# Minibinder variants against a bacterial CinA C-terminal domain-containing protein

Target sequence: MRIEAVIGHLLKEKHASVAVAESCTGGLISHLLTQVPGSSDYFLFGAITYSNASKIKVLGVLPETLKNYGAVHEQTAKEMAEGVRRLAESTYSVSTSGIAGPDGGTPEKPVGTVCIGIATPKGSHGYRFCFPSDTREANKRIFAIAALELLYKELISYP

Starting binder sequence: MSEEYRELIEAVVEAVKNGEEPYDALAILMAYAALDDSISVEQLKEDFYSVFSEYLGGDREEFRRVFGVSFDEETDTLAVRYEPPR

This is the structural model for those sequences.
């Protein structure tokens, strides 16, 4: 069973909902989740906040977070997840901000770097990964799958 | 090594053995390892190598060439580099 179908099943069992805030993944997480038949029962909202201004205006990411850490940072991703959860009034949320390439990397944050936020009723957390650099399409898919895996782990942690 | 954790490593190595791109399996394995405090980077490297050697027969030199696993303490970042086998 595909991970998005397992997530959908778990969300239905919990009578819970999810919202997504995407940057580098460009809507791919939302696409994967909504490919599951009946996903309208639990998928409430997806935002593609591709600019710093949209992260601030739509998701309420703090301007000082972006100033101090940049768009690709675990604190930024955490705030994106918190913002979309609040906006959608969902039970859970997941967010991505990263560098799919082929350009945009730095020595500190090379191509393949992604930060993922998870927000739940119990709190929120930000994560950072650096995956093998490959095509832009492959990197976006890896980022989306990693985000879904983190959401899945959260869903199985508390009945 | 738990069955779930081993199966995630096997998925990566089996993709490589079959000439497939391992990135989906890598994403799952890395997220799993990042969430489990009991799995150090060194333990991940050893476990990964063990399965790699079992499935592909490669030695540590070939494993290191195909997979670079590292942790940057300054940025708290787990990273994996992949280069297809020759």
């Amino acid at each position: 069973m595909r991970i998005e179908a397992v997530i959908g099943h778990l969300l239905k069992e919990k009578h819970a909902s999810v919202a997504v805030a995407e940057s580098c993944t460009g809507g791919l997480i939302s696409h994967l989740l909504t490919q599951v038949p009946g996903s309208s029962d639990y998928f409430l909202f997806g935002a593609i906040t591709y600019s710093n201004a949209s992260k601030i205006k739509v998701l309420g990411v703090l301007p000082e977070t972006l100033k101090n850490y940049g768009a690709v940072h675990e604190q930024t991703a955490k705030e994106m997840a918190e913002g979309v959860r609040r906006l959608a009034e969902s039970t859970y949320s997941v967010s991505t901000s990263g560098i799919a390439g082929p350009d945009g990397g730095t020595p500190e944050k090379p191509v393949g770097t992604v930060c993922i936020g998870i927000a739940t009723p119990k709190g929120s957390h930000g994560y950072r990964f650096c995956f093998p650099s490959d095509t832009r399409e492959a990197n976006k898919r890896i980022f989306a799958i990693a985000a879904l895996e983190l959401l899945y782990k959260e869903l199985i942690s508390y009945p | 090594m738990s069955e779930e954790y081993r199966e995630l490593i096997e998925a990566v190595v089996e993709a490589v053995k079959n000439g497939e791109e391992p990135y989906d399996a890598l994403a799952i394995l890395m997220a799993y390892a990042a969430l489990d405090d009991s799995i150090s980077v060194e333990q991940l490297k050893e476990d990964f190598y063990s399965v790699f050697s079992e499935y592909l027969g490669g030695d540590r030199e070939e494993f290191r060439r195909v997979f670079g696993v590292s942790f940057d303490e300054e940025t708290d970042t787990l990273a994996v580099r992949y280069e297809p086998p020759r």

All structures and binding outcomes here are computed, not measured.

## The second helix and second strand

Trial 1 applies Y32->V + L78->F to the starting binder, the initial reference. Binder Y32 rests against target K153, and binder L78 shares a backbone hydrogen bond with target C130. In simulations of the complex, the variant is predicted to bind less favorably than the reference. It has no reliable placement on the target, so its contacts are unknown. Valine may be too short to reach K153, but either change could be responsible.

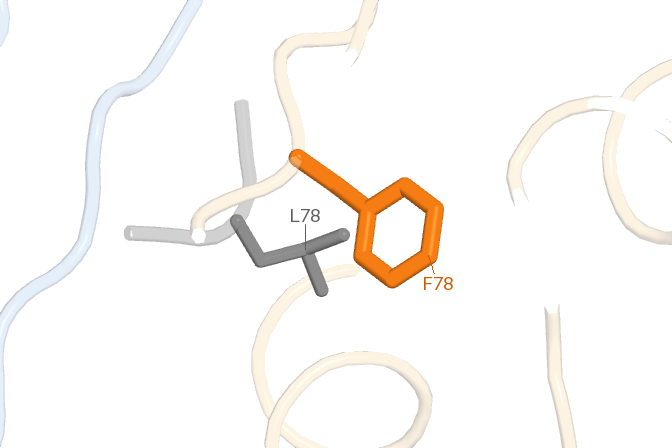
Binder change L78->F, with the old side chain gray and the new one orange; target residues, blue in other close-ups, are too distant to be drawn. These views use one predicted model apiece and draw its polar contacts as dashes; the discussion ignores those that don't recur across predictions.

Trial 2 makes D24->Y in the second helix, where the aspartate forms a salt bridge with target R141 and touches target I145. Predicted binding goes down. The variant's position is uncertain, but tyrosine cannot keep the charge pair, and its ring may be too bulky here.

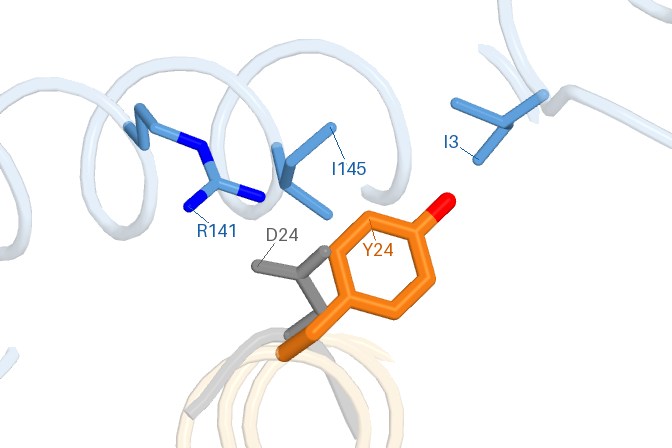
Binder change D24->Y with target I3, R141 and I145.

Trial 3 combines I28->L + Y82->F. Binder I28 lies against target I145 and E149, while Y82, on the binder's second strand, meets target P132. Predicted affinity is reduced. No dependable complex emerges. Altered branching at position 28 or the missing hydroxyl at 82 could disturb the fit.

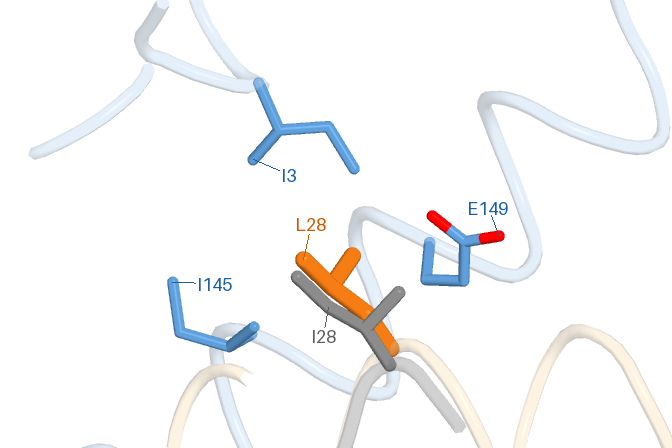
Binder change I28->L with target I3, I145 and E149.

Trial 4 tests K17->E + A79->T. K17, in the binder's first helix, has no lasting target contact, and A79, on its strand, touches target C130. The variant is computed to bind less favorably than the reference. Its contacts cannot be assigned. Threonine may crowd the paired strands, although the charge reversal could also matter.

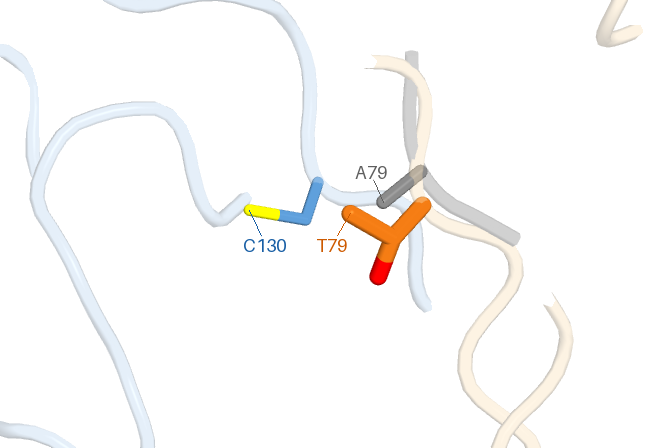
Binder change A79->T with target C130.

Trial 5 introduces E21->Y + T77->Y. Binder loop residue E21 sits near the similarly charged target D134, and binder T77 lies along target R128, F129 and C130. Binding is predicted to drop. The variant cannot be placed with confidence. Any relief of charge repulsion may be outweighed by the difficulty of fitting one or both rings.

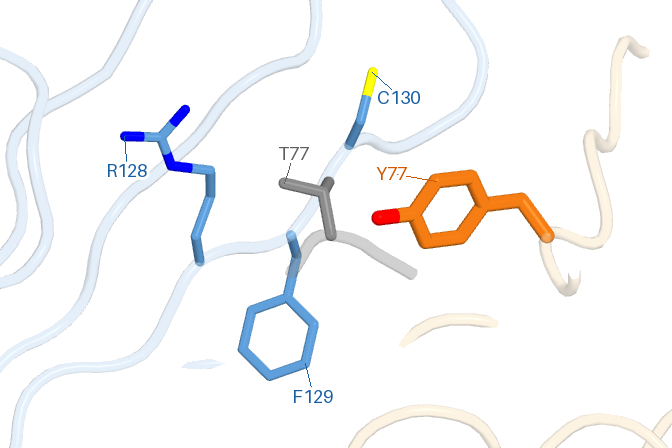
Binder change T77->Y, overlaid on the reference pose, with target R128, F129 and C130.

## The helical face and its surroundings

Trial 6 makes A31->F, still on the starting binder. This second-helix alanine sits against target E149 and L150. Computed affinity is reduced. The bound arrangement is unresolved, but the binder and target helices probably approach too closely here to admit a phenyl ring.

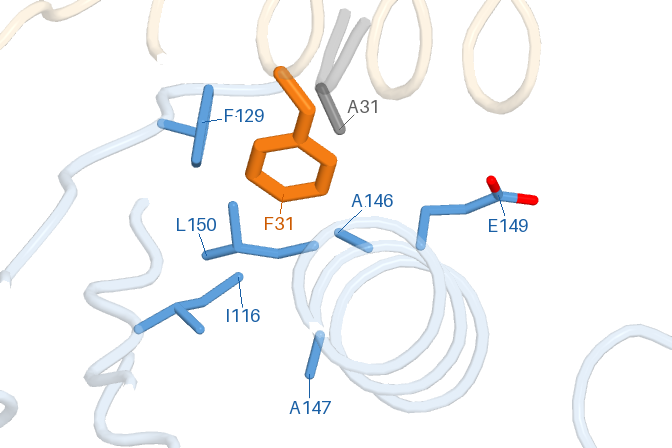
Binder change A31->F with nearby target residues, including F129, A146, E149 and L150.

Trial 7 pairs M30->W + D76->M. Binder M30 leans on target F131, while binder D76 only grazes target R128. In simulations, the variant is predicted to bind less favorably than the reference, which remains the starting design. No trustworthy contacts are available. Rigid tryptophan may fit against F131 less well than flexible methionine, though neither change is tested alone.

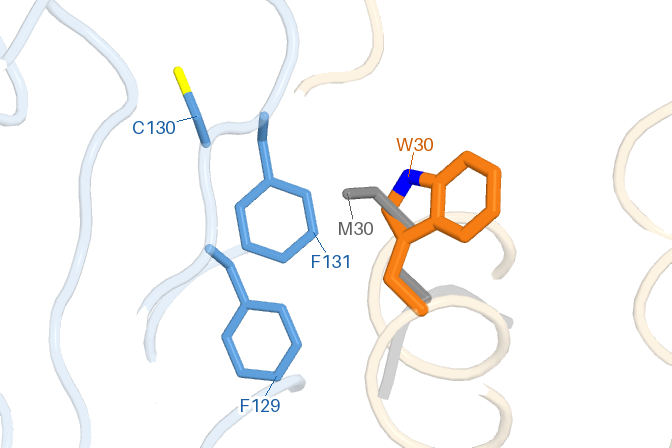
Binder change M30->W with target F129, C130 and F131.

Trial 8 tests L8->K + L35->I. L8, in the binder's first helix, has no consistent target contact, and L35, in its second, touches target Y127, L150 and K153. Predicted binding goes up sharply, and both changes enter the reference.

Binder K8 lies against target E149 and forms a salt bridge with it, while binder I35 keeps the leucine's partners and adds target E154. Elsewhere, binder E4 gains packing and a hydrogen bond with target Y152, binder M30 reaches target F129, and binder Y82 leaves target P132. The new charge pair plausibly brings the first helix into the interface, but the gain cannot be assigned to either change alone.

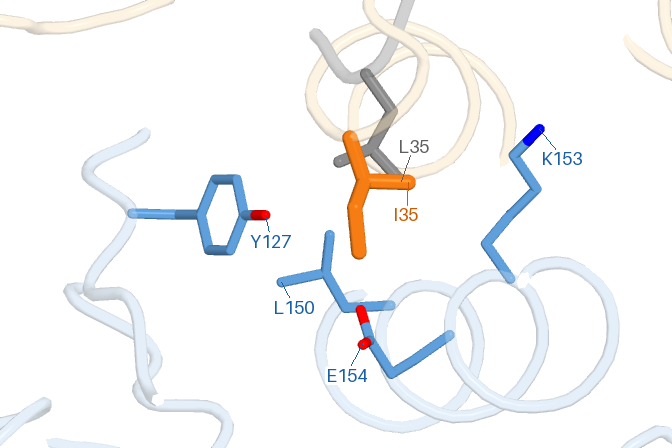
Binder change L35->I with target Y127, L150, K153 and E154.

Trial 9 places A27->L + A34->Y in the second helix, where the alanines touch target F131 and F129, respectively. Predicted affinity is greatly reduced relative to the new reference. The variant finds no convincing position. Small side chains likely let the helix lie close to these aromatic rings, and either enlargement could push it away.

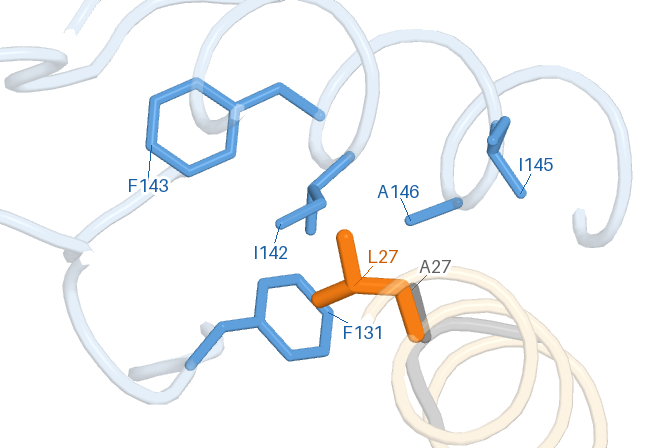
Binder change A27->L, overlaid on the reference pose, with target residues including F131, I142, I145 and A146.

Trial 10 makes A79->L on the neighboring strand, where the alanine now only brushes target C130. The variant is computed to bind far less favorably than the reference. Its placement is unreliable, and so slight an original contact does not explain the loss. A larger side chain may obstruct strand pairing, which would also fit the earlier threonine variant.

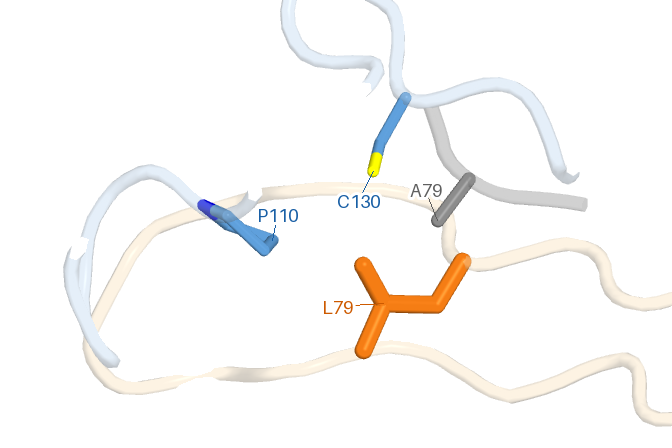
Binder change A79->L with target P110 and C130.

Trial 11 introduces E4->N in the first helix, where the glutamate rests on target Y152 and hydrogen bonds to it. Computed binding falls steeply. The new contacts are undetermined. Asparagine is shorter and uncharged, so it may fail to reach the tyrosine hydroxyl or accept its hydrogen bond as well.

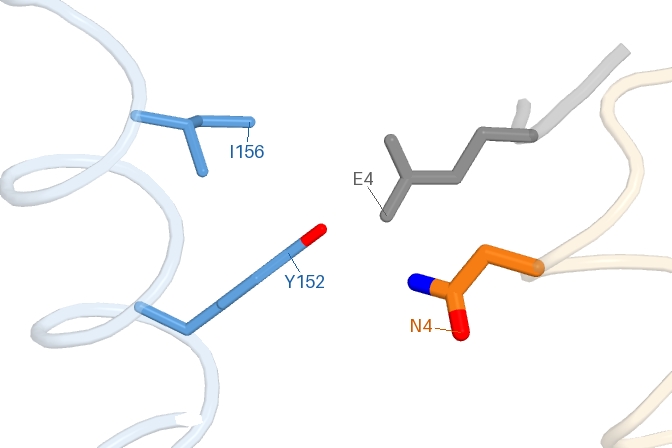
Binder change E4->N with target Y152 and I156.

## The edges of the interface

Trial 12 combines K8->R + Y32->K. Binder K8 forms the salt bridge with target E149, and binder Y32 covers target E149 and K153. Expected affinity is much reduced. No clear binding mode emerges. Arginine keeps the positive charge, so a plausible cause is that lysine at 32 removes aromatic packing and repels target K153. Arginine's different shape may also contribute.

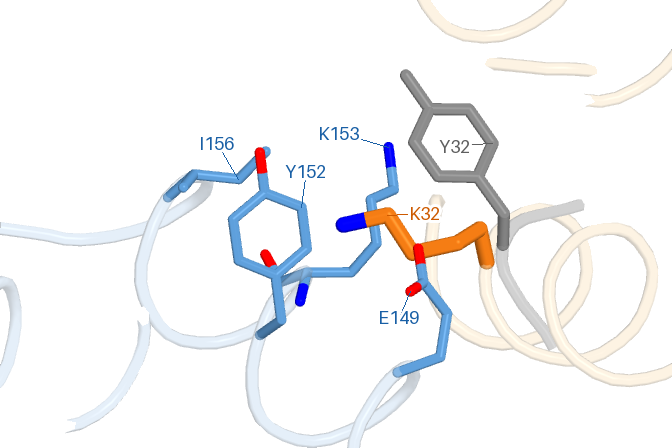
Binder change Y32->K, overlaid on the reference pose, with target E149, Y152, K153 and I156.

Trial 13 applies D76->N + R81->T to the second strand. In the reference, binder D76 lies near the negatively charged target E74, and binder R81 makes marginal contact with target P132. In simulations, the variant is predicted to bind more favorably than the reference, and both changes are carried forward. Binder N76 hydrogen bonds to target E74, binder T81 still only skims P132, and binder D36 loses contact with target K153. Exchanging repulsion for a hydrogen bond is the likeliest explanation, although the trial does not isolate it.

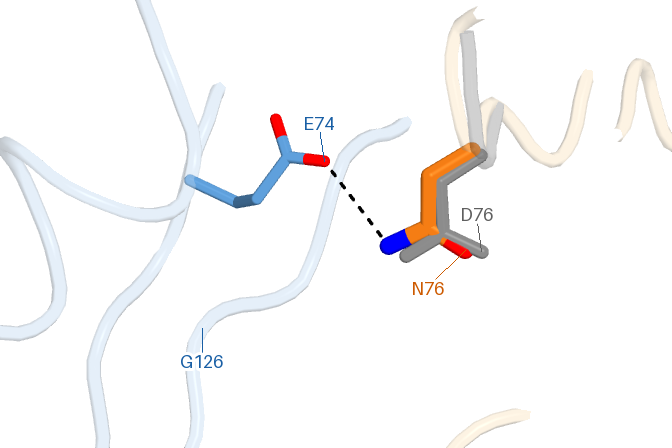
Binder change D76->N with target E74 and G126.

Trial 14 makes L78->H. This strand leucine touches target F129 and forms backbone hydrogen bonds with target R128 and C130. Predicted binding stays about the same, and the reference keeps leucine. Histidine preserves all these contacts, suggesting that the position works largely through its backbone.

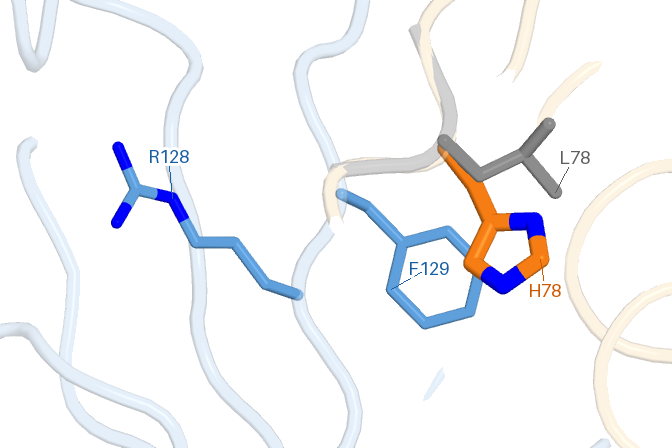
Binder change L78->H with target R128 and F129.

Trial 15 tests I35->A at the end of the second helix, where isoleucine contacts target Y127, L150, K153 and E154. Predicted affinity is improved, and the change is kept. Alanine retains only Y127 and K153 as partners, while binder D36 regains contact with target K153, with which it forms a salt bridge. The smaller side chain may give that charge pair room to settle, since reduced packing alone does not explain the gain.

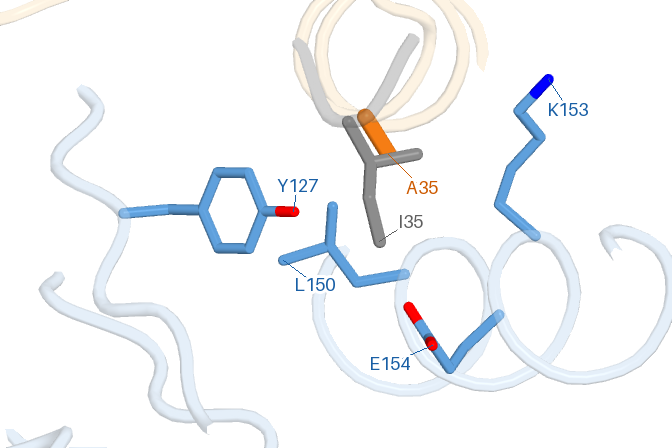
Binder change I35->A with target Y127, L150, K153 and E154.

## The interface as a whole

The best design of the series carries L8->K + L35->A + D76->N + R81->T and is predicted to bind far more favorably than the start, with a confidently modelled interface.

Final binder sequence: MSEEYREKIEAVVEAVKNGEEPYDALAILMAYAAADDSISVEQLKEDFYSVFSEYLGGDREEFRRVFGVSFDEETNTLAVTYEPPR

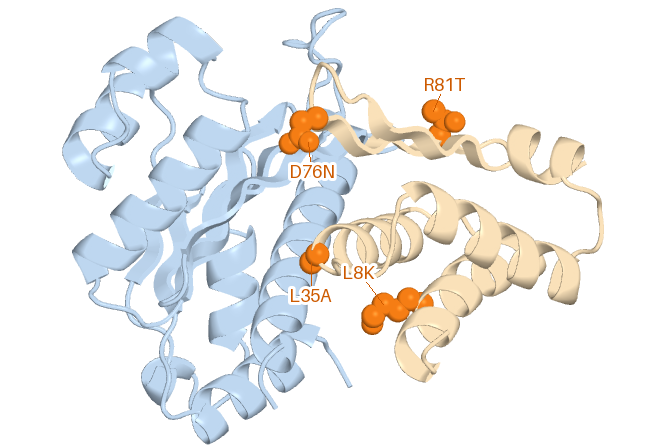
The whole final complex, with the target pale blue, the binder pale orange and the side chains that differ from the start as orange spheres.

The predictions favor a binder whose second helix lies close against the target. Alanine suits binder positions 27, 31, 34 and 35, facing a surface that includes target Y127, F129, F131 and L150. Around them, binder Y23, I28, M30 and Y32 supply larger packing surfaces. The favored strand pairs with target R128 and C130 through the backbone of binder positions 78 and 80, with compact side chains at 77 and 79 and either leucine or histidine at 78.

Around this core, the predictions favor complementary polar groups: binder D24 with target R141, binder K8 with target E149, binder D36 with target K153, binder E4 with target Y152, and a neutral hydrogen bond donor at binder position 76 beside target E74. They disfavor bulk at binder positions 31 and 79, tyrosine in place of D24, and asparagine in place of E4. With less certainty, because the changes come in pairs, they also disfavor enlarging binder residues 27, 30, 34 or 77 and removing the aromatic ring at 32.